# Edits to a nanobody against a Crenobacter Rho-binding antiterminator

Target, the Rho-binding antiterminator from Crenobacter: MAGENMARPLCCKNPVFQESTMSSTYRPVACDYYSELELTCLSRKRCAIHYHDDAGREFETLARITDLVTRDAQEFAVLDDGGEIRLDRLISVDGKRRADYGEE

Starting nanobody (VHH): DVQLQESGGGSVQAGGSLTLSCTASGLDSDLYSFGWYRQAPGKERELIATIFTSGGTSYKDSVQGRFIITRDNTGDNTKSTVTLQMNRLKPEDTAVYYCNTVDIRTRTTTWGQGTRVTVSS

Structure prediction before any mutation:
Amino acid sequence: MAGENMARPLCCKNPVFQESTMSSTYRPVACDYYSELELTCLSRKRCAIHYHDDAGREFETLARITDLVTRDAQEFAVLDDGGEIRLDRLISVDGKRRADYGEE
Amino acid sequence: DVQLQESGGGSVQAGGSLTLSCTASGLDSDLYSFGWYRQAPGKERELIATIFTSGGTSYKDSVQGRFIITRDNTGDNTKSTVTLQMNRLKPEDTAVYYCNTVDIRTRTTTWGQGTRVTVSS
Repeated sequence: MAGENMARPLCCKNPVFQESTMSSTYRPVACDYYSELELTCLSRKRCAIHYHDDAGREFETLARITDLVTRDAQEFAVLDDGGEIRLDRLISVDGKRRADYGEE
Repeated sequence: DVQLQESGGGSVQAGGSLTLSCTASGLDSDLYSFGWYRQAPGKERELIATIFTSGGTSYKDSVQGRFIITRDNTGDNTKSTVTLQMNRLKPEDTAVYYCNTVDIRTRTTTWGQGTRVTVSS
């Protein structure tokens, strides 16, 4: 049995806008992209992470993803420096662009 | 050490095009991002285009749709040529243009010497 963290709290096949009291509305990322992030997290690989903020400004850092967490109906990548990036703000991780992934 | 060599600056009439080039050598990985900046007389240097290690690009609103940044690396990732294609140039694009690179592992930044672009109305 492939047991790679298949139990994800938010459904990726029927994404639903999740209302948030303090931040922009979060739509869960594609299932196949989330699976790539799980593999990256398990590998503990330092990788290039390209992401943006709420204003659309883009950044790039080299970090390990140490955990994927769900909080307030939103999903975050936890980095080894203690920072967090909401998954819908990711542009690319380890050369894997979020835009290249999608539900089938 | 990383070295940058810029070229392609010059004078052009409004509406024209120029291509700037930035050749980087002494790279030791594919973990370098590149940016183009410009500094108009009496103004602060501003970032106008970035190409990230991911291959993604970002542009300042004032150049979006007119400028195109591209990058071509050697297969061993020791050299990179970064190009800024500038189209539909306006007099307000007159500036000294600089390329830089950032090693995202160390945040070490290397700057080019700058190349002057003049756009006549």

The site lies mainly on target strands, at Ala48, His50, Glu58 to Leu62, Ile91 and Ser92, with Arg46 and Arg97 in loops. In the starting binder's CDR2 loop, Phe52 rests against target His50, Glu58 and Glu60. Binder Thr53 hydrogen-bonds to target Glu60 through backbone and side chain, and binder Ser54 to target His50 and, through its backbone, Glu60. In CDR3, Ile104 meets target Glu60 and Leu62, and binder Arg105 also lies against Leu62.

Numbering is sequential along each chain, not by an antibody scheme. All structures and outcomes are computational predictions, judged at the interface, rather than measurements. Each variant is made from the working design, the best so far, and compared with it.

## Gly56Lys

Binder Gly56, in CDR2, only grazes target His50. According to the model, lysine here likely diminishes binding greatly. The variant cannot be placed reliably on the target. A long, positive side chain may be unwelcome near target Arg97.

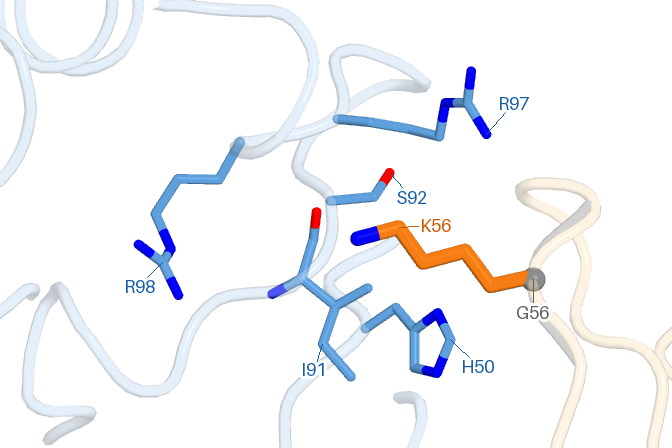
Gly56Lys overlaid on the earlier pose, with the old residue gray, the new one orange, and target His50, Ile91, Ser92, Arg97 and Arg98 blue. Each close-up shows one of several predicted models, with close polar atoms joined by dashes; the description keeps to bonds found in a majority of the models.

## Ile104Phe

An aromatic ring replaces binder Ile104, which lies against target Glu60 and Leu62. The predicted outcome for target engagement is a large loss. No dependable pose emerges, and the rigid ring is perhaps too bulky for this surface.

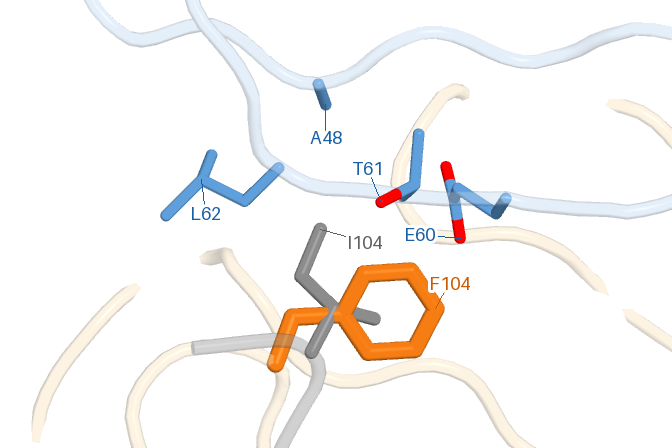
Ile104Phe overlaid on the earlier pose, with target Ala48, Glu60, Thr61 and Leu62.

## Ser33Arg + Arg105Ile

Binder Ser33, in CDR1, brushes target Glu60, while binder Arg105 leans on target Leu62. This variant's modelled grip is far looser than before. Its placement is uncertain. Arginine near glutamate and isoleucine near leucine both look chemically reasonable, and either edit could be responsible.

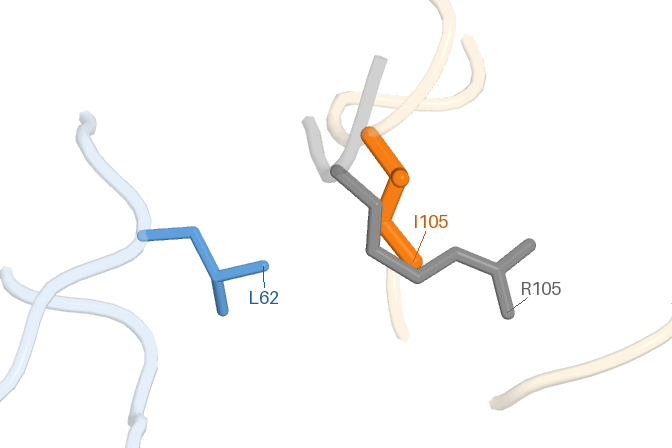
Arg105Ile with target Leu62.

## Ser58Arg

Binder Ser58, in CDR2, has marginal contact with target Glu58. Arginine here leaves the nanobody a weaker predicted binder. The model settles on no clear pose, so there is no evidence for the salt bridge that these opposite charges might suggest.

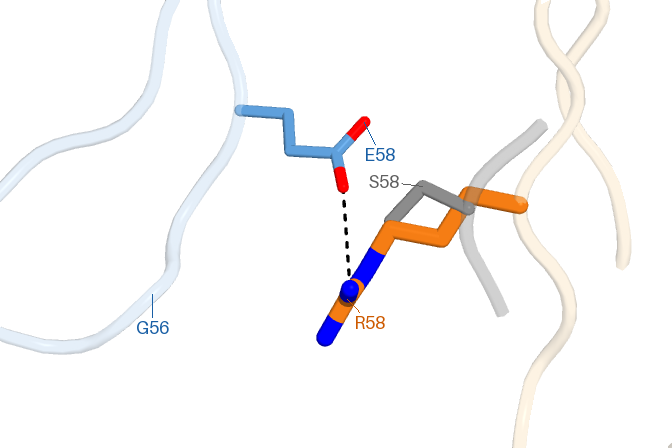
Ser58Arg with target Gly56 and Glu58.

## Ile104Val

Valine trims a carbon from binder Ile104, which contacts target Glu60 and Leu62. Against the working design, the variant loses heavily on predicted affinity. No trustworthy pose results, possibly because valine has too little reach. The starting sequence remains the working design.

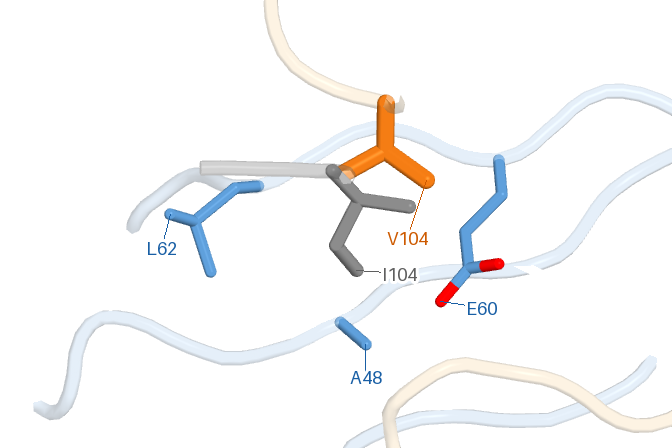
Ile104Val with target Ala48, Glu60 and Leu62.

## Ser33Thr + Ser54Asp

Binder Ser33 skims target Glu60, and binder Ser54 hydrogen-bonds to target His50 and Glu60. With both edits made, the working design is predicted to be outperformed, and the pair is carried forward.

Thr33 still only skims Glu60. Asp54 lies against target His50 and hydrogen-bonds to it and to target Ser92, with a backbone hydrogen bond to target Arg97. Binder Phe52 also gains contact with target Phe59. The wider polar network may outweigh the cost of a negative charge near target Glu60, though this variant cannot separate the two edits.

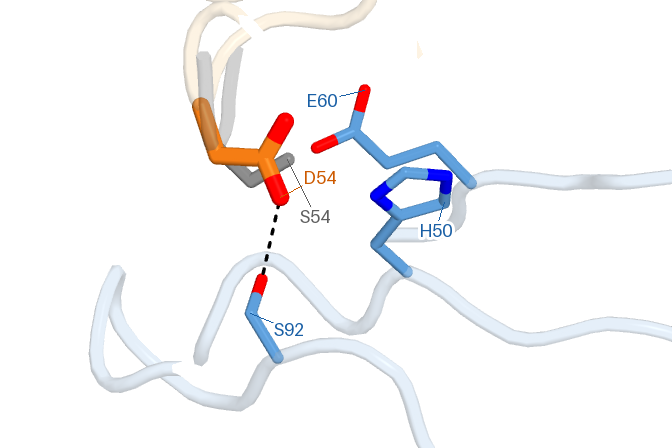
Ser54Asp with target His50, Glu60 and Ser92.

## Gly55Leu

Binder Gly55, in CDR2, makes no consistent contact with the target. The model indicates that leucine here likely enhances binding, and the edit joins the working design. Leu55 has no lasting target partner either, so contacts do not explain the gain. Replacing a flexible glycine might steady the loop.

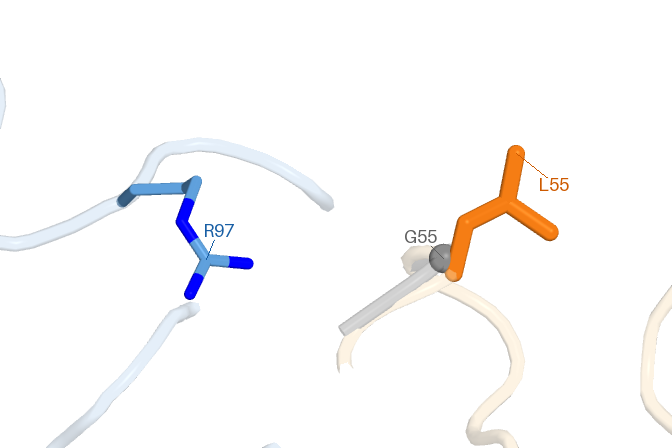
Gly55Leu with target Arg97.

## Asp54His + Ile104Phe

Binder Asp54 hydrogen-bonds to target His50 and Ser92, and binder Ile104 now touches target Ala48 as well as Glu60 and Leu62. The computed result of putting rings at both positions is a large loss of engagement. The complex has no reliable pose. Phe104 is already unfavorable alone in the starting design, so the share due to His54 is unknown.

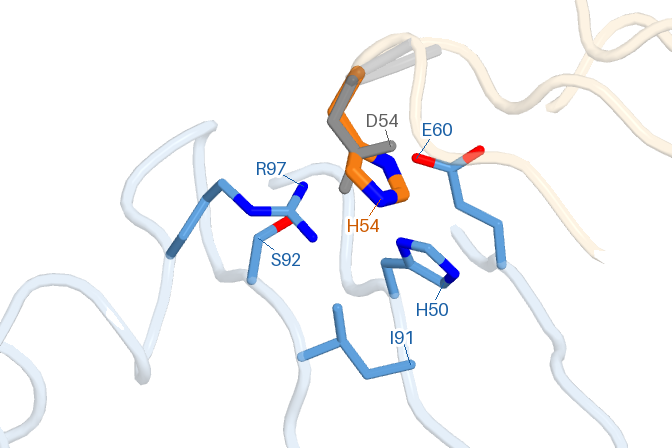
Asp54His overlaid on the earlier pose, with target His50, Glu60, Ile91, Ser92 and Arg97.

## Asp54Gln + Thr57Arg

A longer, neutral amide replaces binder Asp54, the partner of target His50 and Ser92. Arginine replaces CDR2 Thr57, which scarcely reaches target Glu58. The variant's predicted hold on the target is much looser. Its position is unresolved. Disruption of the aspartate's hydrogen bonds is a plausible cause, but the arginine may contribute.

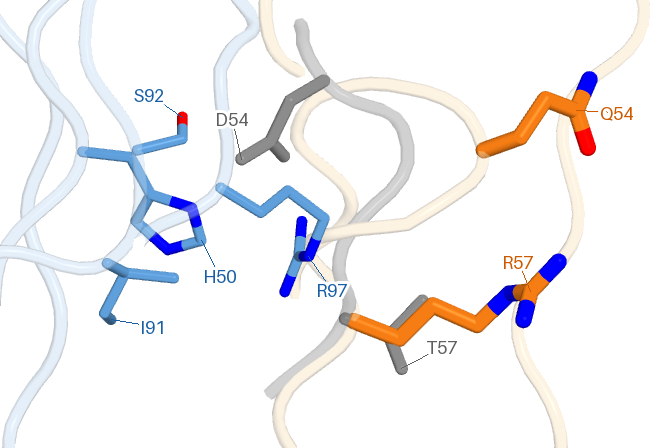
Asp54Gln + Thr57Arg overlaid on the earlier pose, with target His50, Ile91, Ser92 and Arg97.

## Phe52Ile + Thr53Val

Binder Phe52 spans target His50, Glu58, Phe59 and Glu60, and binder Thr53 hydrogen-bonds to that same Glu60. The edits are expected to leave a far weaker binder. No convincing pose is found. Isoleucine lacks the flat ring and valine lacks the hydroxyl, and either absence could matter.

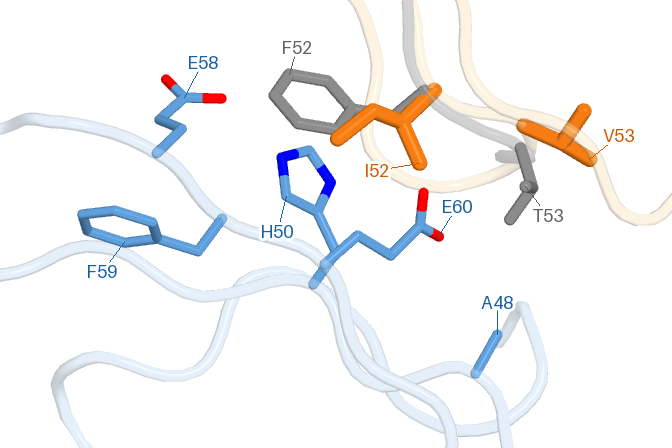
Phe52Ile + Thr53Val overlaid on the earlier pose, with target Ala48, His50, Glu58, Phe59 and Glu60.

## Asp54Ser

Binder Asp54, bonded to target His50 and Ser92, returns to serine while Thr33 and Leu55 stay. On computed affinity, the variant falls far behind the working design.

Ser54 makes only glancing contact with target His50, Glu60 and Ser92, and binder Thr33 trades packing against Glu60 for a hydrogen bond. This variant isolates position 54, suggesting that the working design depends on the aspartate's hydrogen bonds despite the like charge nearby.

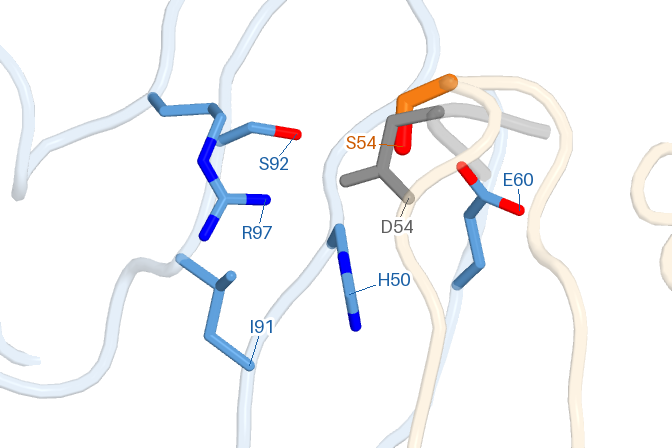
Asp54Ser with target His50, Glu60, Ile91, Ser92 and Arg97.

## Ile104Val alongside Thr33, Asp54 and Leu55

Valine again replaces binder Ile104, which here touches target Ala48, Glu60 and Leu62. If this edit goes ahead, the working design is predicted to remain much the better binder.

Val104 keeps contact only with target Glu60, and binder Thr33 again exchanges packing for a hydrogen bond to that residue. Valine fares poorly in both backgrounds, consistent with a side chain too short for this spot.

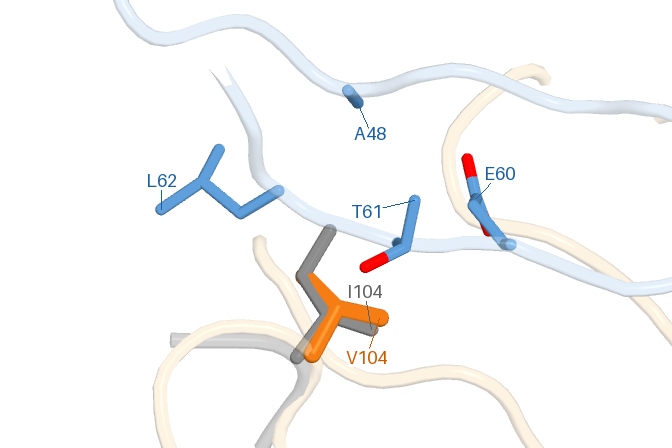
Ile104Val with target Ala48, Glu60, Thr61 and Leu62.

## Phe52Asn

A small polar amide replaces binder Phe52, which covers target His50 and Glu58 to Glu60. By the model's account, the edit likely reduces binding sharply. The variant finds no well-defined pose. Although much of this patch is polar, it seems to need the broad packing face of a ring.

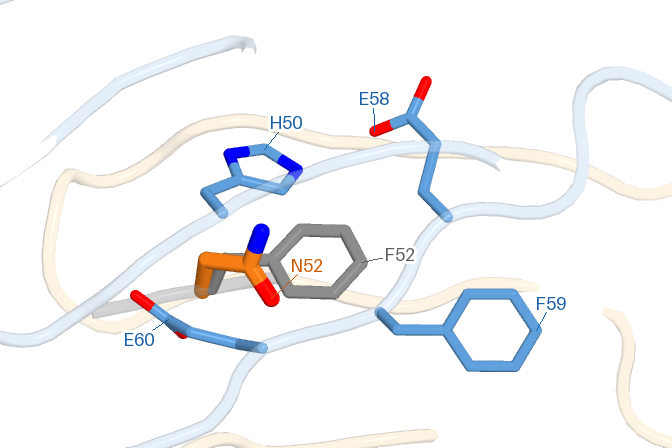
Phe52Asn overlaid on the earlier pose, with target His50, Glu58, Phe59 and Glu60.

## Gly56Lys alongside Thr33, Asp54 and Leu55

Binder Gly56 now lightly touches target His50 and Arg97. The modelled effect of lysine on engagement is a loss.

Lys56 presses against target Arg97, bringing positive charges together, and binder Asp54 loses its hydrogen bond and packing with target His50 while moving away from Glu60. Elsewhere, binder Tyr37 gains a hydrogen bond to target Arg57, and binder Ile104 gains contact with target Thr61 and a backbone-to-backbone hydrogen bond with Leu62. These additions apparently do not offset the repulsion and the disturbed aspartate.

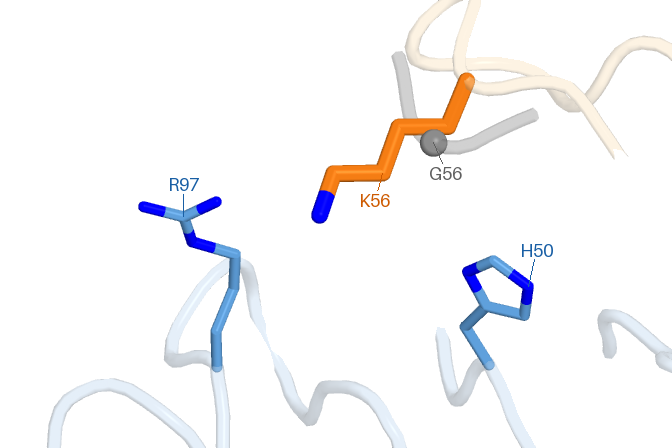
Gly56Lys with target His50 and Arg97.

## Phe52Arg

Arginine replaces binder Phe52 over target His50, Phe59 and the acidic Glu58 and Glu60. The variant's expected grip is far looser than before. No credible pose is obtained. As with asparagine, a polar side chain seems unable to replace the ring's packing, even with a complementary charge.

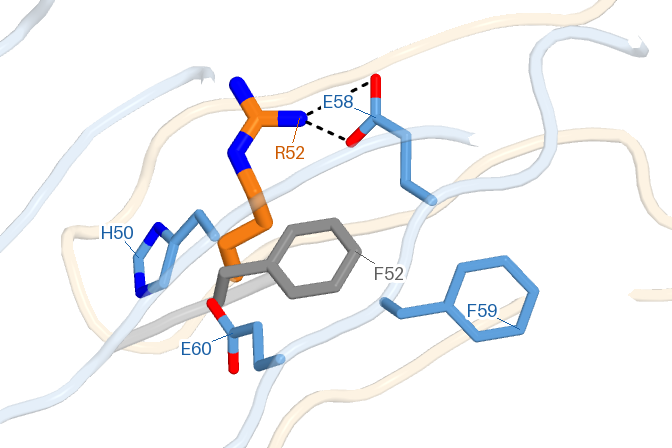
Phe52Arg with target His50, Glu58, Phe59 and Glu60.

## Asp54Asn

Binder Asp54 hydrogen-bonds to target His50 and Ser92 and sits close to target Glu60. Asparagine keeps its size but removes its charge. The edit leaves a much weaker binder in the prediction.

Asn54 only brushes target Ser92 and Gly95. Binder Phe52 loses target Phe59, while binder Ile104 gains target Thr61. Together with the serine result, this suggests that the carboxylate itself matters, perhaps as a stronger hydrogen-bond acceptor.

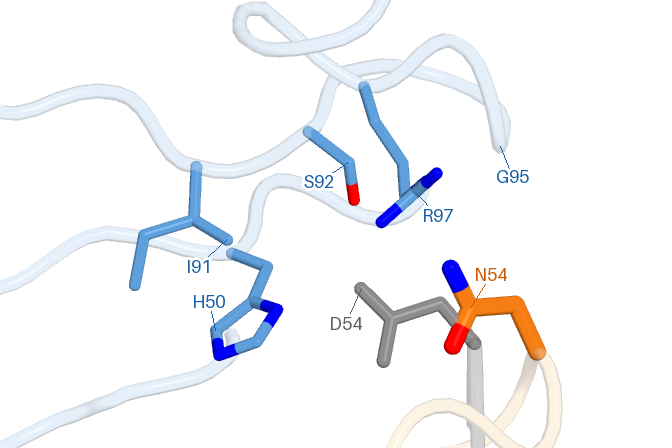
Asp54Asn with target His50, Ile91, Ser92, Gly95 and Arg97.

## Ile104Leu

Binder Ile104 contacts target Ala48, Glu60 and Leu62. Leucine has the same size but branches farther from the backbone. Against the working design, the variant wins on predicted affinity, and the edit is kept.

Leu104 rests only against target Glu60, while binder Leu31, in CDR1, gains contact with target Leu62. Valine also keeps only Glu60, so the contacts of position 104 alone do not explain the difference. Leucine may preserve the necessary bulk while letting CDR1 settle closer.

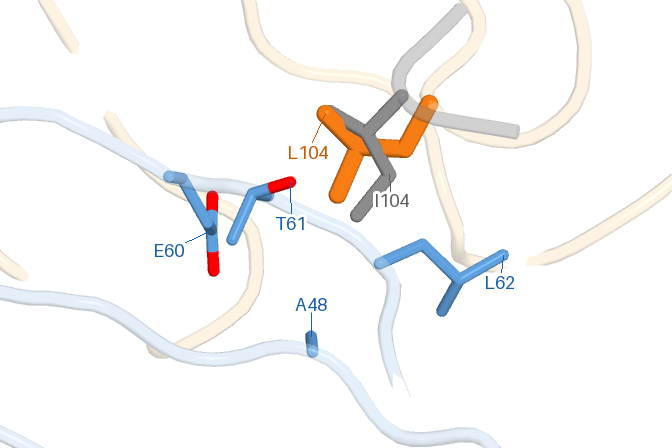
Ile104Leu with target Ala48, Glu60, Thr61 and Leu62.

## Ser33Thr + Ser54Asp + Gly55Leu + Ile104Leu

The best design overall carries these four edits and is predicted to bind far better than the start, with a confidently modelled interface.

Final sequence: DVQLQESGGGSVQAGGSLTLSCTASGLDSDLYTFGWYRQAPGKERELIATIFTDLGTSYKDSVQGRFIITRDNTGDNTKSTVTLQMNRLKPEDTAVYYCNTVDLRTRTTTWGQGTRVTVSS

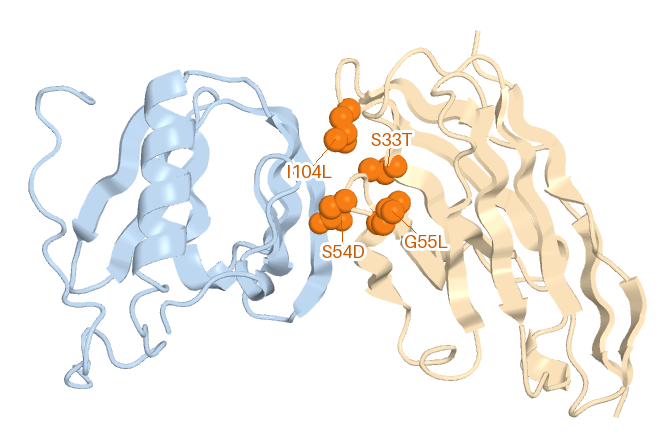
The final complex, with the target pale blue, the binder pale orange, and side chains that differ from the start as orange spheres.

## What this target wants from a binder

The predictions favor an interface centered on CDR2. Binder position 52 needs a broad ring, with phenylalanine lying across target His50 and Glu58 to Glu60. Position 54 needs aspartate, hydrogen-bonded to target His50 and Ser92. Between them, Thr53 hydrogen-bonds to target Glu60, though it is never edited alone. Leucine is preferred to glycine at binder position 55 without any persistent contact, and glycine to lysine at 56.

In CDR3, the predictions favor a medium-sized aliphatic side chain at 104, with leucine ahead of isoleucine and both well ahead of valine or phenylalanine. Around this core, binder Leu31 and Arg105 meet target Leu62, binder Thr33 meets target Glu60, and binder Ser58 meets target Glu58. The separate value of Thr33 is untested.

The changes to avoid are removing the ring at binder position 52, neutralizing 54, and shrinking or enlarging 104. Every variant that introduces lysine or arginine is also predicted to bind worse, although some carry a second edit. Despite its glutamates, this site appears to reward close fit and well-placed hydrogen bonds more than added positive charge.